# Designing a minibinder against a Cloacibacterium beta-barrel protein

The target is an outer membrane beta-barrel domain protein from Cloacibacterium normanense, possibly one domain of a longer chain. The site spans several strands and their neighboring loops, mixing hydrophobic, polar and charged side chains.

Target sequence: MKKLFLVGALALFGAMNAQKSSEATSKGKWVIETNAGSPLHYLGGSTAFSLTSVDGETIWNVGAEGGYFVADNLAVKAGLGLGDFGEDNLTTYRVGVQYYVNSKFPLAADFTGASTGDESINYFGVEGGYAWFVAPNVALTPKLRYNITLDDQKAPSSFQGLIGFSLFF

The starting binder has 63 residues and meets the site mainly through its first helix, its third helix and a C-terminal strand.

Starting sequence: MKYEKFVKVIKRNLKVIAKLIKKGDDDTAEKLEKLIDSGNYNEALQVAAVYLFKNYGYFNFYV

Predicted complex (target, then binder):
């Protein structure tokens, strides 16, 4: 009984915010997004953040992306990120397009990679998720992503799960 | 030579992950350290990814 009430309340809350959110992805709007993922996600993923600290050693990365809706539900997106892994650093990047099916299910295709300045690995990526609008202009977006390596001698292809935080305006 | 700086970043990341694993699974940490030392970085990434999924819920796997 109590579990069914909680599920019902979450469903109603999601439906209410989904109706309002169709304006968030309309032509002319902008989006800023960051993602949370594995400490290993920088090797082929979206712009994301992670922090791992063990025995006084810390590795971290941060990133964000911005998008502009060129048509209803269709955004062009670009992102940048930075990682610090001790003596060496990475810059990550993403350029792509994202379409929101029914203003709720983002699907993306992109070019991504990571660079040390001298060397880089690059990927073609496809990504899908569900935009859970917790407010009319704020979404939490669980995502699944597949990164297709463009050079398997440098890095393997990968599957990733991410949680996106999106602000629309 | 070819991607020496990028290998250094991967190696450092994997070494920190190996220290994390050692706190809960010495056998897996030793396996990971041996793979890092022998330059088997793709297999090392797989071992780390499986451990992180099973113990922390991170979904990130290599093909």
């Amino acid at each position: 009984m109590k579990k069914l009430f909680l599920v019902g309340a979450l469903a109603l809350f999601g439906a209410m915010n989904a109706q309002k959110s169709s304006e968030a992805t309309s032509k002319g709007k902008w989006v800023i997004e960051t993602n949370a993922g594995s400490p290993l996600h920088y090797l082929g993923g979206s712009t994301a953040f992670s922090l791992t600290s063990v025995d006084g050693e810390t590795i971290w990365n941060v990133g964000a992306e911005g998008g502009y809706f060129v048509a209803d539900n269709l955004a062009v997106k670009a992102g940048l990120g930075l990682g610090d892994f001790g003596e060496d650093n990475l810059t990550t990047y993403r350029v792509g397009v994202q379409y929101y099916v029914n203003s709720k299910f983002p699907l993306a295709a992109d070019f991504t990679g990571a660079s040390t300045g001298d060397e880089s690995i690059n990927y073609f990526g496809v990504e899908g998720g569900y935009a859970w609008f917790v407010a009319p202009n704020v979404a939490l977006t669980p995502k699944l992503r597949y990164n297709i390596t463009l050079d398997d001698q440098k890095a393997p292809s990968s599957f990733q799960g991410l949680i996106g935080f999106s602000l629309f305006f | 030579m070819k991607y020496e700086k990028f290998v250094k970043v991967i190696k450092r990341n994997l070494k920190v992950i190996a220290k994390l694993i050692k706190k809960g699974d010495d056998d897996t940490a030793e396996k990971l350290e041996k793979l890092i030392d022998s330059g088997n970085y793709n297999e090392a990434l797989q071992v780390a990814a499986v451990y992180l999924f099973k113990n922390y819920g991170y979904f990130n796997f290599y093909v």

All structures here are computed, and each effect comes from a score of the modelled interface rather than a measurement. Every variant is built on the baseline, the best design up to that point, and compared with it.

## Y3→S

Q: What does a small polar residue do in the binder's N-terminal loop?

A: Y3→S is superior by the score and becomes the baseline. The tyrosine lay against the target's K154, while serine only grazes the target's E119. Several contacts elsewhere disappear too, so the contacts leave the gain unexplained, though the ring appears dispensable.

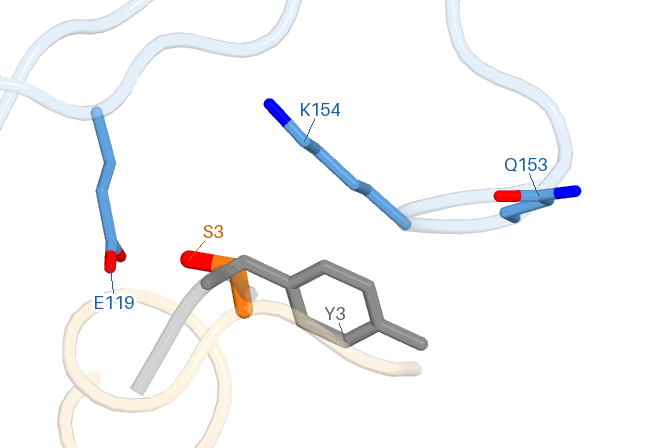
Y3→S near target E119, Q153 and K154, with the old side chain gray, the new one orange and target residues blue. Each close-up shows one of several predicted models, with close polar atoms joined by dashes; only those that persist from model to model count as bonds in the text.

## A48→G + Y62→R

Q: How does glycine in the third helix fare alongside arginine in the strand?

A: Predicted affinity is lower with A48→G + Y62→R. Arginine keeps the tyrosine's contact with the target's P156 but exchanges S158 for Y42. Position 48 hardly reaches the target either way. A charge may suit this uncharged patch poorly, or glycine may loosen the helix.

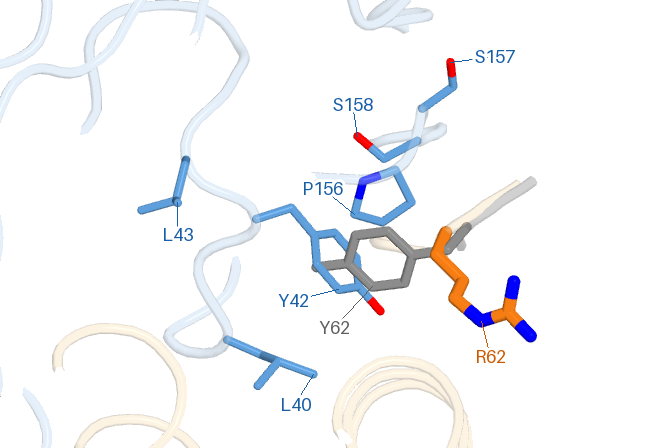
Y62→R beside target Y42, P156 and S158.

## V9→I + Y62→F

Q: What comes of adding a carbon in the first helix and removing a hydroxyl in the strand?

A: V9→I + Y62→F raises predicted affinity, and both changes carry forward. Valine touched the target's F85 and D88, and isoleucine also reaches Y42, L90 and T116. Phenylalanine adds the target's L40 and L43 to P156 and S158. Fuller hydrophobic packing is a plausible cause, though neither change can claim it alone.

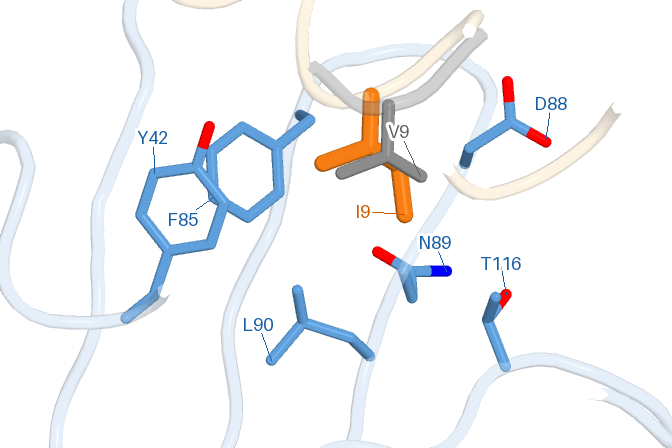
V9→I among target Y42, F85, D88, L90 and T116.

## K2→M + L52→F

Q: What happens with methionine near the N-terminus and a ring in the third helix?

A: K2→M + L52→F is far inferior by the score. Methionine gains a backbone hydrogen bond with the target's Q153 and rests on K154. Phenylalanine meets the same target residues as leucine, P39 and L40. The ring may crowd that loop, but the contacts hardly account for so large a drop.

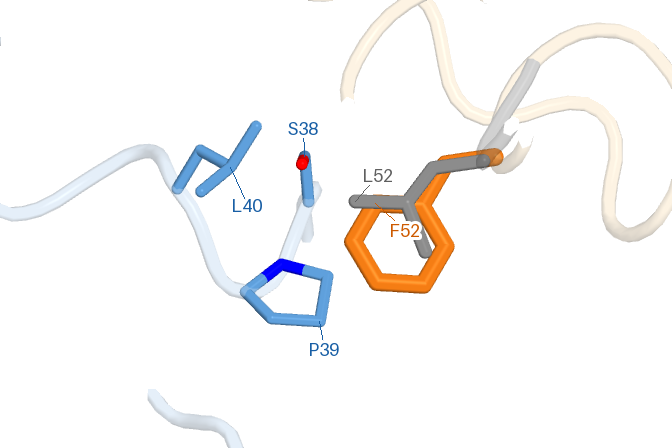
L52→F next to target S38, P39 and L40.

## N60→Q

Q: How does a longer amide behave in the binder's strand?

A: N60→Q has lower predicted affinity. Asparagine hydrogen-bonds to the target's Q160 and fits against S38. Glutamine gives up both interactions and bonds to the backbone of the target's L40 and H41 instead. The extra methylene seems to carry the amide past a better partner.

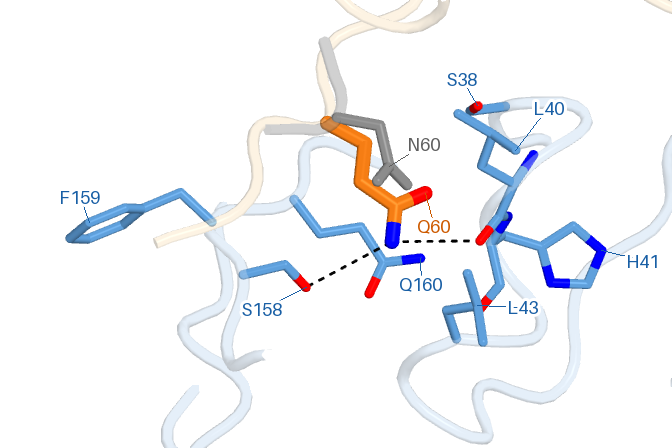
N60→Q between target S38, L40, H41 and Q160.

## F59→H + N60→Y

Q: What do two polar rings do side by side in the strand?

A: Predicted affinity is much lower for F59→H + N60→Y. Histidine keeps the backbone pairing with the target's G161 but loses phenylalanine's packing on L144, F159 and Q160. Tyrosine hydrogen-bonds to the target's S158 in place of Q160. Either the lost hydrophobic cover or the displaced bond could be responsible.

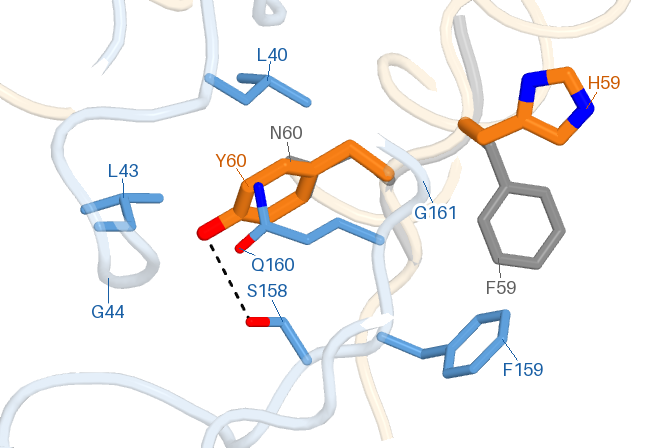
N60→Y + F59→H along target L40, S158, F159, Q160 and G161.

## M1→S + F6→M + F59→I

Q: What if two phenylalanines become aliphatic and the first residue becomes serine?

A: M1→S + F6→M + F59→I is superior by the score, making it the new baseline. Flexible M6 leaves the target's A114, S115 and S120, keeps T116, E119 and I121, and picks up L90. The binder's I59 preserves all of phenylalanine's contacts, and its branched side chain suits a strand. Position 1 has no stable contact before or after. Credit belongs to the set.

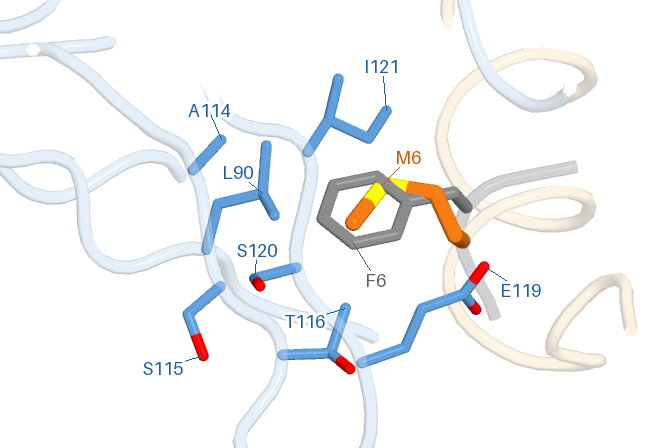
F6→M among target L90, A114, T116, E119 and I121.

## K5→I + N13→P

Q: How does the first helix respond to isoleucine and proline?

A: K5→I + N13→P is inferior by the score. Lysine's salt bridge to the target's D118 goes, as does asparagine's hydrogen bond to the target's Y42. Isoleucine spreads over the target's T116, E119, S120 and I121, while the binder's M6 loses much of its packing. The new contacts apparently do not repay those losses.

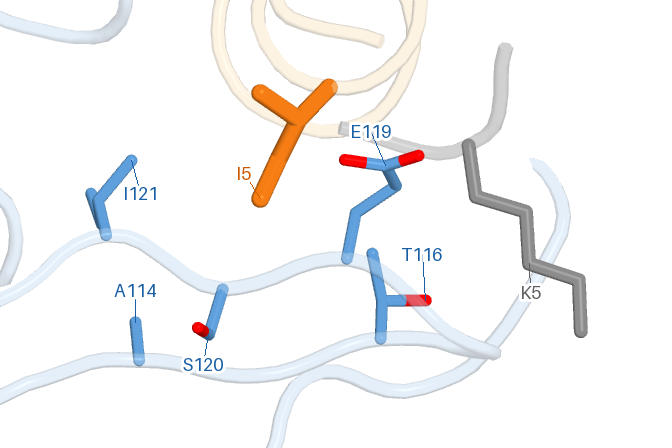
K5→I near target T116, E119, S120 and I121, with the old binder laid onto the new pose.

## N13→P

Q: What does the proline do by itself?

A: N13→P alone lowers predicted affinity. Proline still sits against the target's Y42 and F85 but cannot make asparagine's hydrogen bond, and the backbone of the binder's I9 bonds to Y42 instead. Proline also lacks the backbone NH that a helix relies on, so distortion may add to the cost.

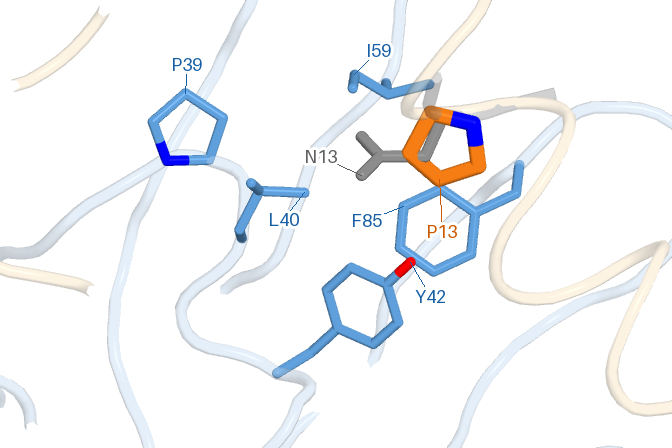
N13→P beside target Y42 and F85.

## Y58→H

Q: What about a smaller ring in the loop before the strand?

A: Y58→H is about level by the score, so the baseline keeps tyrosine. Histidine holds on to the target's S38 and P39 while letting go of G37, which suggests that this particular contact matters little.

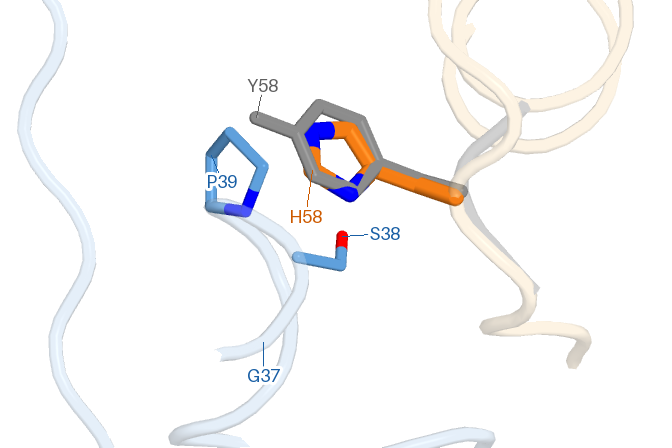
Y58→H against target G37, S38 and P39.

## M6→N + A49→V

Q: What follows from an amide in the first helix and valine in the third?

A: Predicted affinity falls sharply with M6→N + A49→V. The complex cannot be modelled with confidence, so the new contacts are unknown. Methionine had covered the target's L90 and I121, a poor setting for a short polar group. Alanine only brushed the target's L40, and bulkier valine might disturb its own helix.

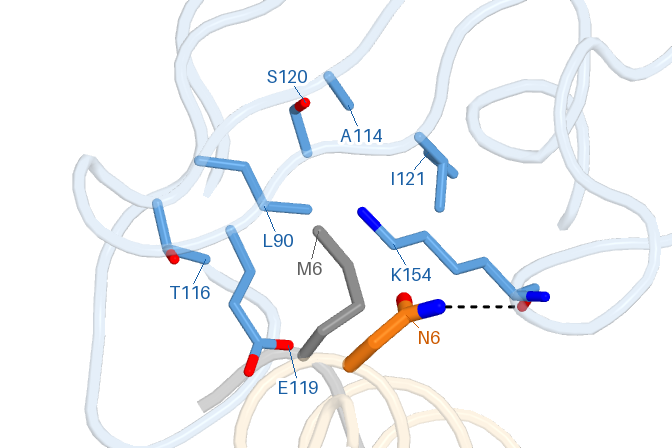
M6→N with target L90, T116, E119 and I121.

## K8→R + N13→P + L20→E

Q: How does the proline fare with arginine and glutamate on the same helix?

A: K8→R + N13→P + L20→E ranks as inferior by the score. Arginine forms a salt bridge with the target's D88, which lysine scarcely reached, while position 20 stays on the margin near the target's V54. Proline again removes the side-chain bond to the target's Y42. It lowered predicted affinity alone, so it probably contributes here.

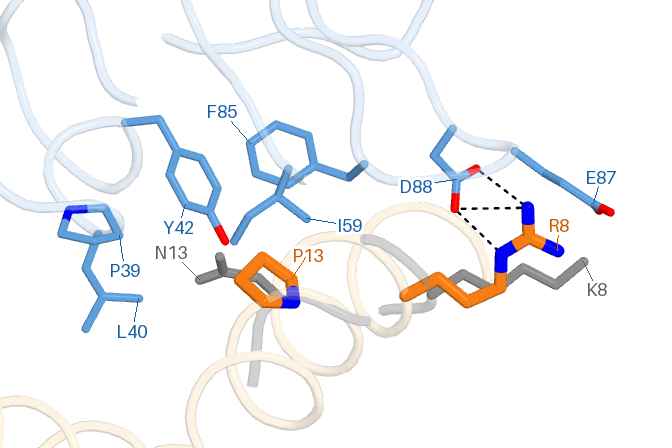
N13→P + K8→R near target Y42, F85 and D88.

## N13→F + L52→F + I59→W

Q: What do large aromatics do in both contacting helices and the strand?

A: N13→F + L52→F + I59→W gives much lower predicted affinity. F13 touches more of the target, including P39, L40 and L43, but forfeits the bond to Y42. F52 loses the target's P39, and W59 loses its packing on F159, Q160 and G161. The binder's I10 and L45 also leave the target's L43, as though the added bulk displaces existing packing.

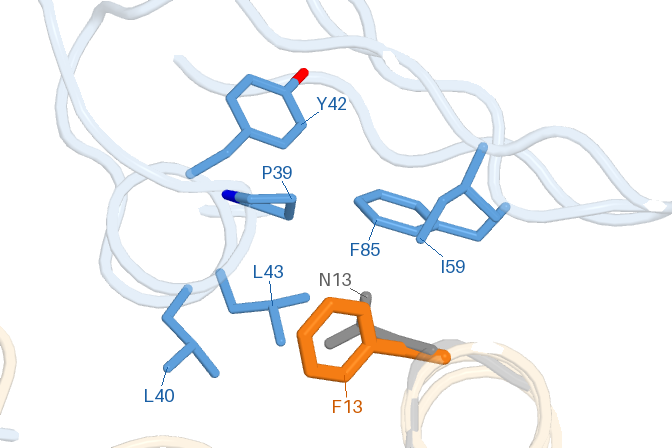
N13→F among target P39, L40, Y42, L43 and F85.

## K5→H + F61→W + F62→M

Q: What is the effect of histidine in the first helix with tryptophan and methionine in the strand?

A: By the score, K5→H + F61→W + F62→M is far inferior. Histidine trades the salt bridge with the target's D118 for a hydrogen bond to D88. Tryptophan adds packing on the target's F159, but methionine misses L40 and S158, which F62 covered. The binder's N60 loses contacts as well, so the damage may be spread across several positions.

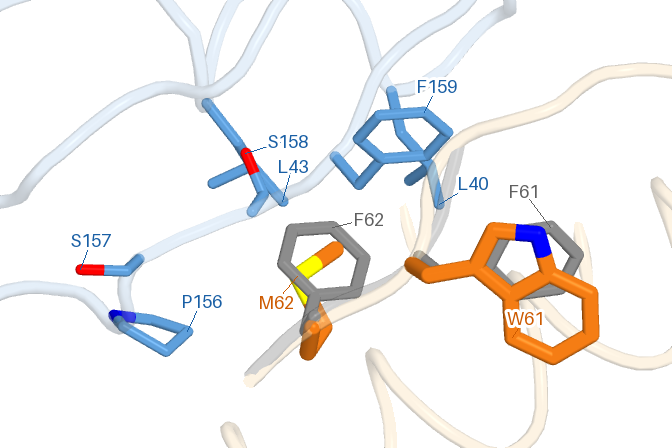
F62→M + F61→W beside target L40, L43, P156, S158 and F159.

## D26→P + N60→Q

Q: How does glutamine in the strand combine with proline in the second helix?

A: The pair D26→P + N60→Q has lower predicted affinity. Position 26 makes no lasting target contact with either residue. Glutamine bonds to the backbone of the target's L40, H41 and L43 but again drops the bond to Q160, the likelier source of the decline.

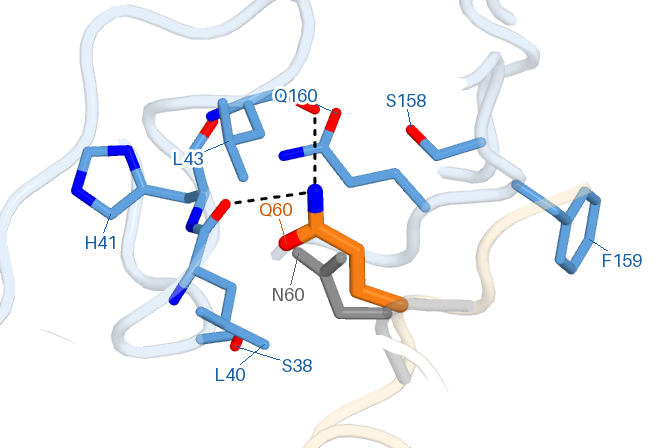
N60→Q with target L40, H41, L43 and Q160.

## K19→E + K23→N + I59→V

Q: What if two helix lysines are replaced and a strand residue is trimmed?

A: K19→E + K23→N + I59→V proves inferior by the score. The lysines' salt bridges to the target's E57 and D55 both vanish, and E19 puts a negative charge near D55. Valine keeps the strand pairing but falls short of the target's L144 and Q160. Repulsion and thinner packing could each contribute.

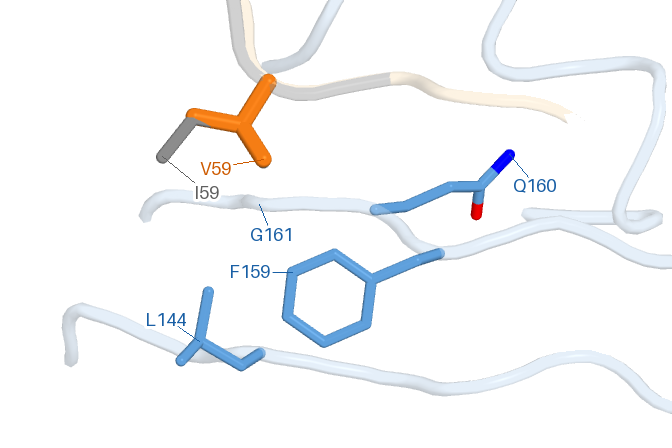
I59→V against target L144, F159, Q160 and G161.

## N60→Q on the updated baseline

Q: What does glutamine alone do now that the binder carries M6 and I59?

A: With N60→Q, predicted affinity is again lower. Glutamine reaches the backbone of the target's L40, H41 and L43, whereas asparagine bridges the H41 backbone and Q160. Where the hydrogen bonds land seems to matter more than how many form.

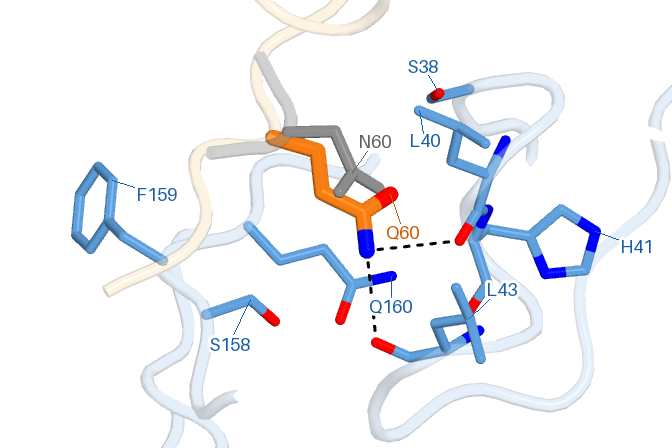
N60→Q near target S38, H41, L43 and Q160.

## A44→G + N60→Q

Q: And what happens when that glutamine comes with glycine in the third helix?

A: A44→G + N60→Q is inferior by the score. Neither residue at position 44 engages the target steadily. Glutamine adds a hydrogen bond to the target's S38 but still lacks the one to Q160, in keeping with its results alone.

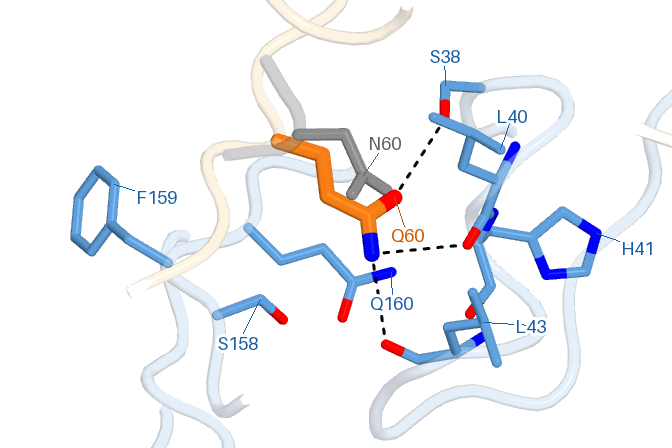
N60→Q among target S38, L40, H41 and Q160.

## L20→E

Q: What does glutamate do by itself late in the first helix?

A: L20→E lowers predicted affinity. Leucine only skimmed the target's T52 and V54, and glutamate actually rests on V54. However, the binder's K23 loses its salt bridge to the target's D55, and its N60 loses the bond to the target's H41. An added acid may be unwelcome near the target's D55 and E57.

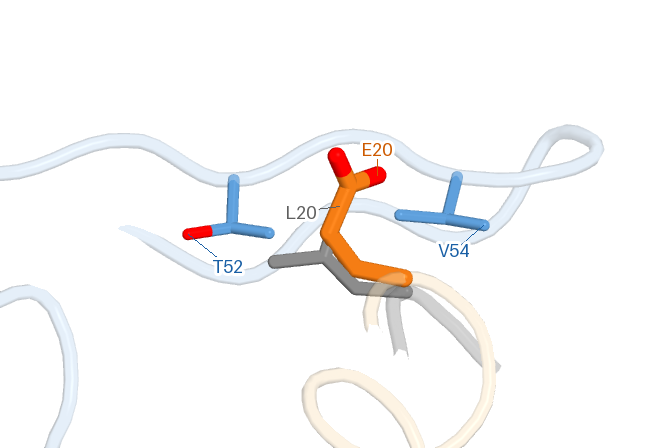
L20→E near target T52 and V54.

## The final design and what the target wants

The best design carries M1→S + Y3→S + F6→M + V9→I + F59→I + Y62→F. It is far superior to the start by the score, and its interface is predicted with confidence.

Final sequence: SKSEKMVKIIKRNLKVIAKLIKKGDDDTAEKLEKLIDSGNYNEALQVAAVYLFKNYGYINFFV

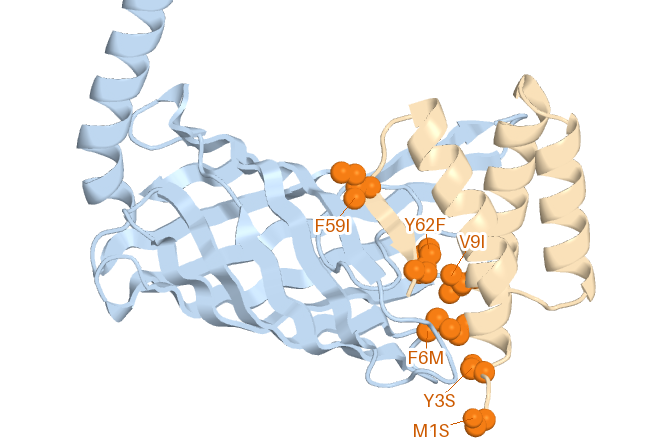
The final complex, with the target pale blue, the binder pale orange and side chains that differ from the start as orange spheres.

The predictions favor a first helix with aliphatic residues at 6 and 9, covering the target's L90, I121 and F85, and asparagine at 13 to bond with the target's Y42. The best design also keeps positive charges at 5, 12, 19 and 23, facing the target's D118, E57 and D55. In the third helix, L45 and L52 lie over the target's P39–L43 loop.

They also favor a binder strand paired with the target's S157, F159 and G161. It wants a hydrophobe such as isoleucine at 59 that reaches the target's L144, asparagine at 60 to bond with the target's Q160, and phenylalanine at 62 over the target's L40, L43 and P156. Serine suits position 3, and 58 accepts tyrosine or histidine.

The clearest things to avoid, by these predictions, are proline at 13, glutamate at 20 and glutamine at 60, each inferior on its own. Asparagine at 6, phenylalanine at 13 or 52, histidine or tryptophan at 59, and loss of the salt-bridging lysines also look unfavorable, though they appear only alongside other changes.